An arginine on a helix of YhcF, a bacterial transcriptional regulator of the GntR family, sits where two kinds of surface meet: acidic side chains on one side, hydrophobic ones on the other. Here a nanobody is edited against this site. Every structure and outcome below is computed, and none is measured.

Target sequence: MEFKDKHSIYIQIADRVCEKILQGIFKEEDKIPSTREMAIELEVNPNTVIRTYEYLEQKEIIYNRRGIGYFIAANARQKVMETLQDPFLENTLPEIFKTILLLEIDFKEVTARFEKFRVEFQNETKKNS

Starting nanobody: EVQLQASGGGFVQPGGSLRLSCAASGSTFSDYNFGWFRQAPGKEREFVSAIIVGLFLYSYYADSVKGRFTISRDNSKNTVYLQMNSLRAEDTATYYCAPVKFESRTPRSGYWGQGTQVTVSS

Predicted structure:
């Protein structure tokens, strides 16, 4: 993922919310902080959080209950996968493959490095779940 | 509260490399954004680099260090790194790490640790 300008801060915050959903920290049907509360917590402009929540709502990851607040959608995990996984596989991963091929990196070494990373990552996930 | 300790500084010739480490303790490391800052004698502290937490990593660099420095983090070791390549005399400074805000990438108050000295001289 390439670096983003200031106008894309709302995407960075959205990405953090999606990560918490994938980690199980934000569960389906949980109430999430109001736009004002989130802005205070993250020390960002409230309009940035409004933009963030509009984006997440458009992707059906969160929904609004009028007069009550915003909630994690019942199928939020699936919606996060549709929003982020396909672009990663279709756009990001091919650029990585191109670099691997141009640098003549043996794919067995890539596999070995992934397995080491996977074990460490799974241990972190168990500790945090 | 997160507490940060920077290390890895030293004396290096122009064109050389150093890797700085910033170890965190006392709080949940994975919830914080981190940045590197530096201060040369007689100058104000300036932004060097920041790394923003999320599913994807967002990294930012001051123009003066782009292409030469790389920020990274290792959540399993509660550590942020700054790989500094192609060092120049003007990179000489005390380097600090701090937790930073999302939007401005400025330090969250009260979180300065000890700095580590980097000296680049022929």
């Amino acid at each position: 993922m390439e670096f983003k300008d200031k106008h894309s801060i709302y995407i960075q915050i959205a990405d953090r919310v999606c990560e918490k959903i994938l980690q199980g920290i934000f569960k389906e049907e949980d109430k999430i902080p109001s736009t004002r509360e989130m802005a205070i917590e993250l020390e960002v402009n409230p309009n940035t959080v409004i933009r963030t929540y509009e984006y997440l709502e458009q992707k059906e990851i969160i929904y609004n209950r009028r007069g009550i607040g915003y909630f994690i959608a019942a199928n939020a995990r699936q919606k996060v996968m549709e929003t982020l996984q396909d672009p990663f596989l279709e756009n990001t991963l091919p650029e990585i493959f191109k670099t691997i091929l141009l640098l003549e990196i043996d794919f067995k070494e890539v596999t070995a490095r992934f397995e080491k990373f996977r074990v460490e990552f799974q241990n972190e996930t168990k500790k945090n779940s | 509260e997160v507490q940060l300790q920077a290390s890895g500084g030293g004396f290096v010739q122009p064109g050389g490399s150093l890797r700085l480490s910033c170890a965190a303790s006392g709080s949940t490391f994975s919830d914080y954004n981190f940045g590197w800052f530096r201060q040369a004698p007689g100058k104000e502290r300036e932004f060097v680099s920041a790394i923003i937490v999320g599913l994807f990593l967002y990294s930012y660099y001051a123009d003066s260090v782009k292409g030469r420095f790389t920020i990274s983090r290792d959540n399993s070791k509660n550590t942020v790194y700054l790989q500094m390549n192609s060092l120049r005399a003007e990179d000489t400074a005390t380097y600090y790490c701090a937790p930073v805000k999302f939007e401005s990438r400025t330090p969250r108050s009260g979180y300065w640790g000890q700095g580590t000295q980097v000296t680049v001289s022929s």

Numbering is sequential along each chain, not by an antibody scheme. The arginine is target Arg16. Initially, the binder's CDR1 loop lies near it, CDR2 meets target Asp15, and CDR3 reaches target Leu42 through Asn45.

## Candidate 1: Gly54Phe and Phe102Asn

Gly54Phe in CDR2 with Phe102Asn in CDR3 is predicted to be harmful. Originally, Gly54 grazes target Asp15, Arg16 and Glu19, while Phe102 packs against target Gln12, Ile13, Arg16, Leu42 and Val44. The candidate has no reliable pose. Added bulk at 54 or lost hydrophobic packing at 102 could be responsible.

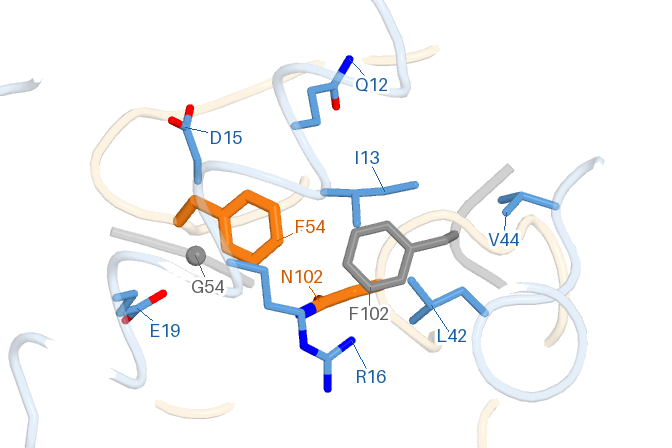
Phe102Asn and Gly54Phe near target Ile13, Arg16 and Leu42, with old side chains gray, new ones orange and target residues blue. In every panel, a dashed line is a polar contact in that particular model; a bond that most other predictions lack is treated as absent in the text.

## Candidate 2: Gly54Ala and Ser59Asp

Two CDR2 edits, Gly54Ala and Ser59Asp, give a poorer predicted binder. Ser59 has no lasting target contact to lose, yet the model cannot place the candidate with confidence. Even a methyl group may crowd position 54, although the new charge at 59 could also matter.

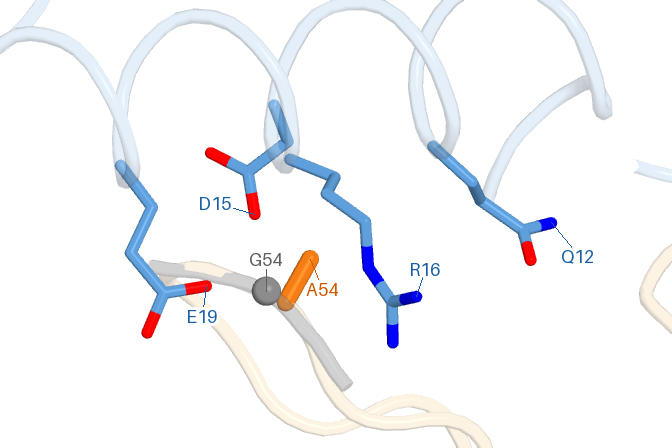
Gly54Ala beside target Asp15, Arg16 and Glu19.

## Candidate 3: Leu55Phe and Arg108Glu

Combining Leu55Phe in CDR2 with Arg108Glu in CDR3 is predicted to destabilize the complex. Leu55 packs against target Leu22 and hydrogen-bonds through its backbone to Asp15, while Arg108 forms a salt bridge with target Glu43. No dependable pose emerges. Reversing the charge plausibly turns attraction into repulsion, and the ring at 55 may fit badly too.

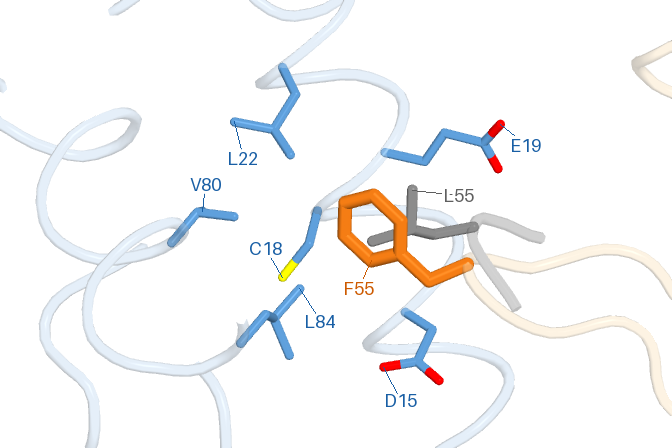
Leu55Phe among target Asp15, Glu19 and Leu22.

## Candidate 4: Phe56Tyr

Phe56Tyr, alone in CDR2, is inferior by the score. Phe56 rests against target Asp15 and Leu84, with a backbone hydrogen bond to Asp15. Tyrosine leaves the pose uncertain, perhaps because its hydroxyl lengthens the side chain in a spot with little room.

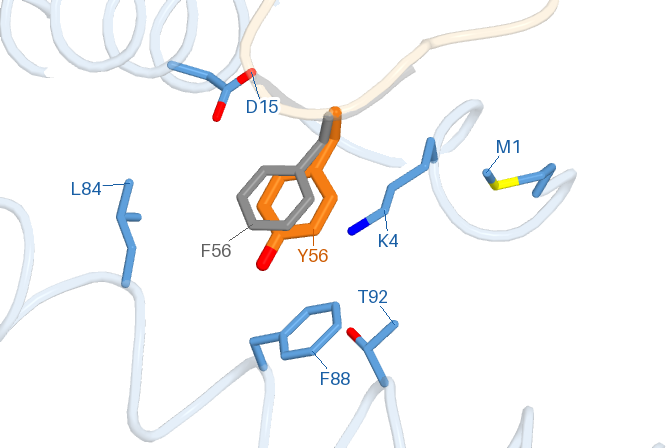
Phe56Tyr near target Asp15, Leu84 and Phe88.

## Candidate 5: Gly54Arg and Glu103Met

With Gly54Arg and the CDR3 edit Glu103Met, the nanobody is a poorer predicted binder. Glu103 packs against target Ile9 and Val44 and hydrogen-bonds to the backbone of Asn45, a bond methionine is ill suited to replace. Arginine at 54 might seem to suit the nearby target acids, but no convincing pose results.

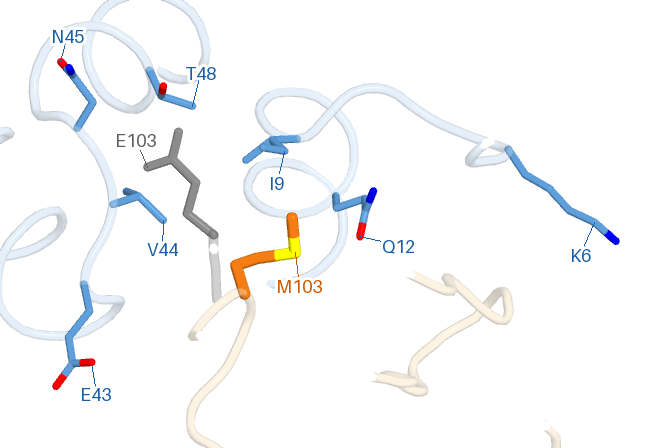
Glu103Met near target Ile9, Val44 and Asn45.

## Candidate 6: Phe56His and Ser59Val

Phe56His with Ser59Val is predicted to be harmless, though no improvement. His56 keeps the backbone bond and packing with target Asp15, adding a hydrogen bond there but losing Leu84. Val59, like serine, makes no steady contact. Binder Val53 and Leu55 gain packing on target Arg16 and Asp15, respectively. Gains and losses may cancel, and the starting nanobody remains the best design so far.

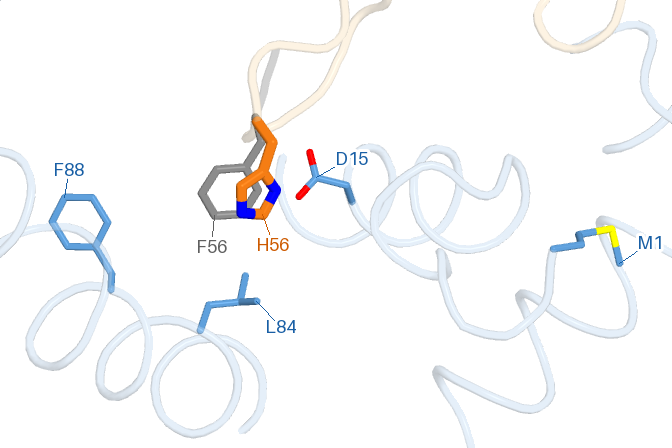
Phe56His near target Asp15 and Leu84.

## Candidate 7: Arg108Asn

On its own, Arg108Asn is predicted to be harmful. Short, neutral asparagine cannot reproduce arginine's salt bridge to target Glu43, and the pose becomes unreliable. Since nothing else is edited, this suggests that a long, positive side chain matters here.

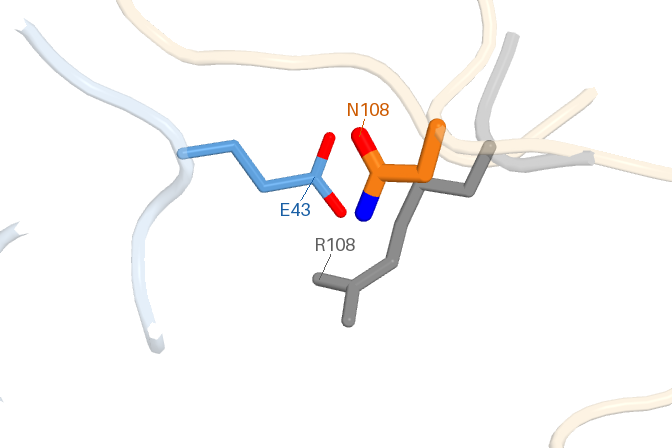
Arg108Asn opposite target Glu43.

## Candidate 8: Leu57Lys and Tyr58Gln

The CDR2 pair Leu57Lys and Tyr58Gln leaves the score about level. Lys57 forms a salt bridge with target Glu19, where leucine had no stable partner. Gln58 trades tyrosine's packing on target Lys4 and Gln12 for packing on Lys6 and His7, plus hydrogen bonds to Gln12 and the His7 backbone. Other contacts come and go, with binder Asp31 losing its backbone bond to target Arg16. New polar contacts need not bring a net gain, and neither edit is kept.

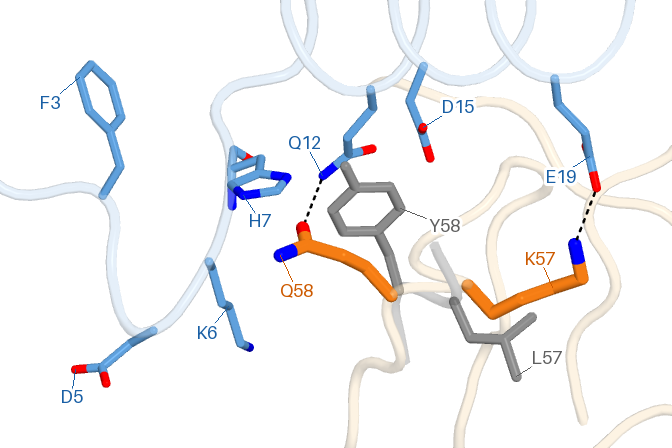
Tyr58Gln and Leu57Lys near target His7, Gln12 and Glu19.

## Candidate 9: Gly54Glu and Phe56Glu

Gly54Glu and Phe56Glu together are predicted to destabilize the complex. No trustworthy pose is found. Both edits bring negative charge to positions that lay beside target Asp15, so repulsion is a likely cause, along with losing the ring that touched target Leu84.

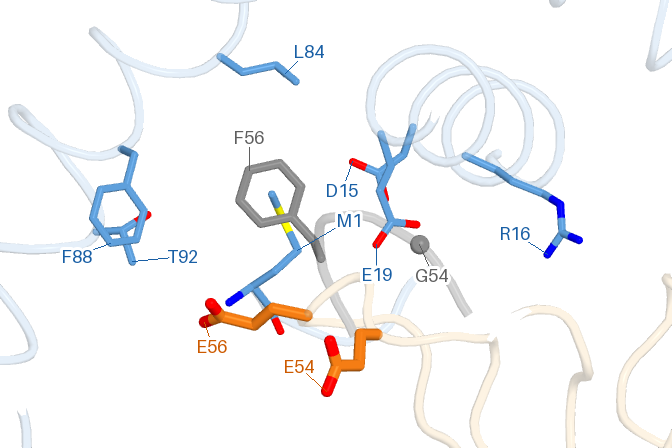
Phe56Glu and Gly54Glu, laid onto the earlier design's pose, near target Asp15, Glu19 and Leu84.

## Candidate 10: Gly54Ala and Glu103Met

Pairing Gly54Ala with Glu103Met proves inferior by the score, again without a settled pose. Crowding near target Asp15 or loss of the bond to target Asn45 could explain it. Every replacement of Gly54 has fared worse, but always alongside another edit, so the case for glycine is only suggestive.

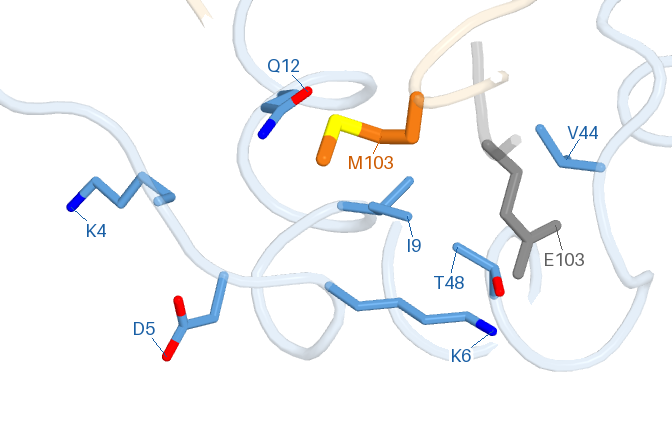
Glu103Met, laid onto the earlier design's pose, near target Ile9, Val44 and Thr48.

## Candidate 11: Phe102Tyr

The single edit Phe102Tyr is predicted to be helpful. The ring still packs against target Gln12, Ile13, Leu42 and Val44, and now touches Ile9 instead of Arg16. Binder Val53 gains packing on Arg16, and Ser30 replaces Asp31 in bonding to it through the backbone. The hydroxyl shows no hydrogen bond of its own, so the benefit may come from how the loops settle. This becomes the best design so far.

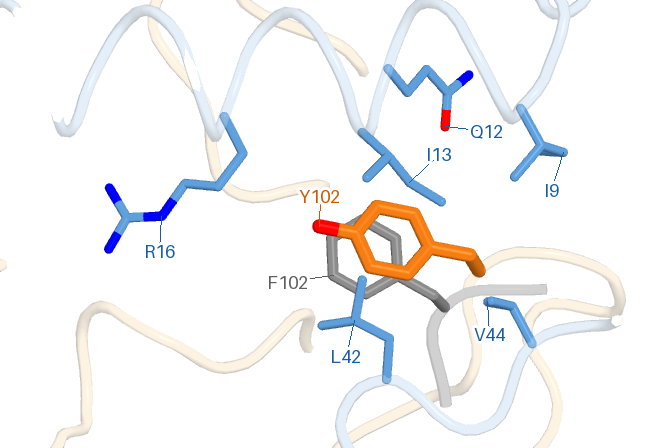
Phe102Tyr among target Ile9, Gln12, Ile13, Leu42 and Val44.

## Candidate 12: Tyr102Phe and Ser109Tyr

Tyr102Phe with Ser109Tyr, also in CDR3, makes a far poorer predicted binder. The ring at 102 regains target Arg16 but loses Ile9 and Val44. Binder Ser30 loses its bond to Arg16, and Glu103 its hold on target Asn45. Position 109 makes no steady contact either way. Undoing the helpful edit probably contributes, though Tyr109 may also disturb the loop.

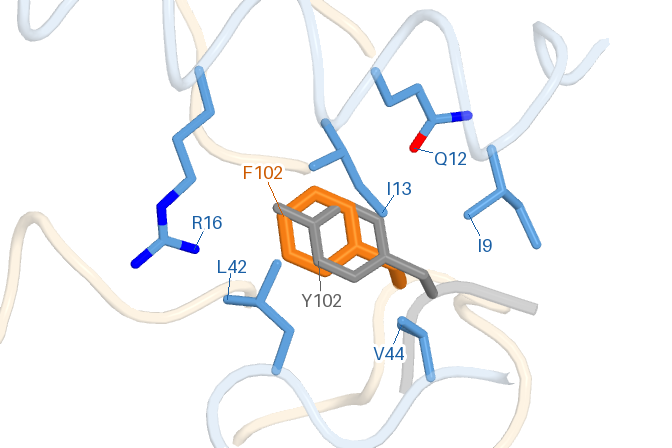
Tyr102Phe near target Ile9, Arg16 and Val44.

## Candidate 13: Leu55Val and Ser104Asn

Leu55Val and the CDR3 edit Ser104Asn are together predicted to stabilize the complex. Valine keeps the backbone bond to target Asp15 and packing on Glu19, gives up Leu22 and a backbone bond to Glu19, and packs against Asp15 and Leu84. Neither residue at 104 holds a contact, and binder Phe56 and Glu103 lose some. The shorter side chain may fit more snugly, but the contacts do not clearly explain the gain. Both edits are carried forward.

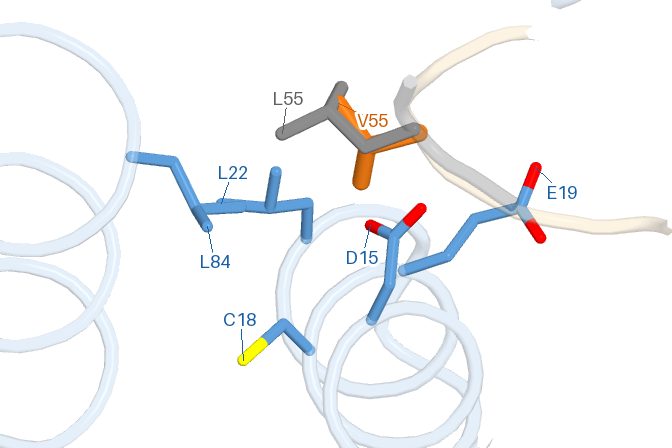
Leu55Val among target Asp15, Glu19, Leu22 and Leu84.

## Candidate 14: Asp31Asn and Leu57Ile

Adding Asp31Asn in CDR1 and Leu57Ile yields a better predicted binder. Position 31 now meets target Arg16 with a hydrogen bond instead of a salt bridge, while position 57 loses a faint touch on target Met1. Binder Val55 shifts its packing from target Asp15 to Cys18, Glu103 regains packing on Asn45, and Gly54 loses a backbone bond to Glu19. Less negative charge may suit this acidic neighborhood, though neither edit is isolated. Both join the best design so far.

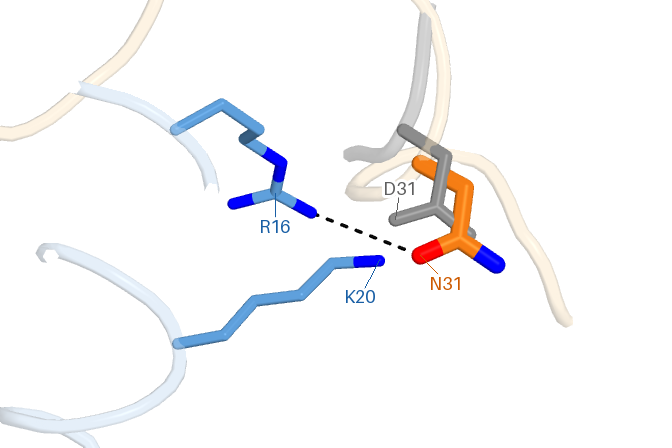
Asp31Asn beside target Arg16 and Lys20.

## Candidate 15: Ile52Leu and Tyr102Val

Ile52Leu in CDR2 with Tyr102Val is far inferior by the score. Ile52 packs against target Gln12, which leucine only brushes. In the best design so far, Tyr102 spans target Gln12, Ile13 and Leu42, whereas valine reaches only Ile13. Both edits thin the packing around Gln12, which probably outweighs binder Val55 regaining target Asp15.

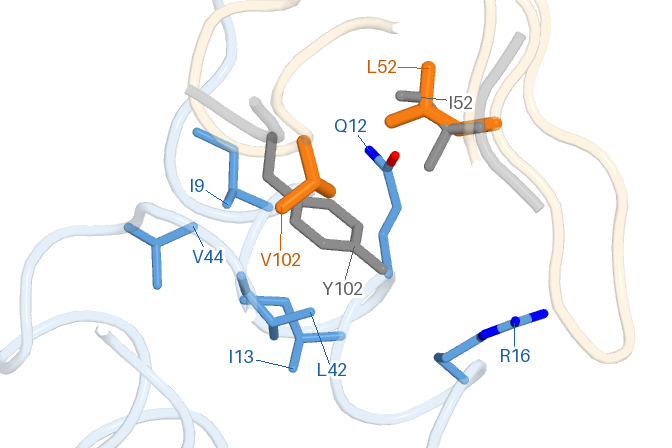
Tyr102Val and Ile52Leu near target Gln12, Ile13 and Leu42.

## Candidate 16: Asn31Asp and Tyr102Leu

Asn31Asp plus Tyr102Leu is predicted to be very harmful. Asp31 restores the salt bridge to target Arg16. Leu102 keeps target Gln12 and Ile13 and adds Ile9 and Val44, but loses Leu42. The contacts alone hardly explain so large a drop. A flat ring may fill this patch better, and the returning charge may also cost something.

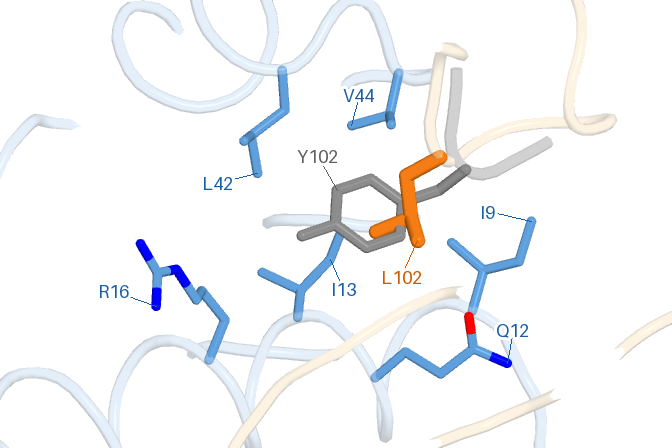
Tyr102Leu among target Ile9, Ile13, Leu42 and Val44.

## What this target wants

Candidate 14 is the overall best and a far better predicted binder than the start. It carries Asp31Asn, Leu55Val, Leu57Ile, Phe102Tyr and Ser104Asn.

Final sequence: EVQLQASGGGFVQPGGSLRLSCAASGSTFSNYNFGWFRQAPGKEREFVSAIIVGVFIYSYYADSVKGRFTISRDNSKNTVYLQMNSLRAEDTATYYCAPVKYENRTPRSGYWGQGTQVTVSS

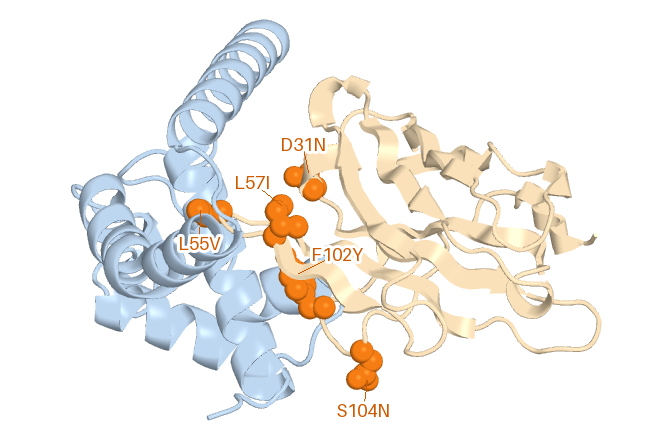
The whole final complex, target pale blue and binder pale orange, with side chains that differ from the start as orange spheres.

In CDR3, the predictions favor tyrosine at 102 against target Gln12, Ile13 and Leu42. They also favor keeping Lys101 and Arg108 as positive partners for target Glu43, and Glu103 bonded to the backbone of target Asn45. Of these positions, only 102 and 108 are tested by single edits.

In CDR2, the favored design has glycine at 54, a compact hydrophobic valine at 55, and phenylalanine at 56 against target Leu84 and Phe88. The backbones of 55 and 56 bond to target Asp15. Binder Ile52, Tyr58 and framework Tyr60 surround target Gln12, while the Ser30 backbone and neutral Asn31 hydrogen-bond to target Arg16.

The predictions argue against tyrosine at 56 and against removing the positive charge at 108. Less conclusively, since the evidence comes from paired edits, they disfavor losing the ring at 102, adding any side chain at 54, and placing acids beside target Asp15.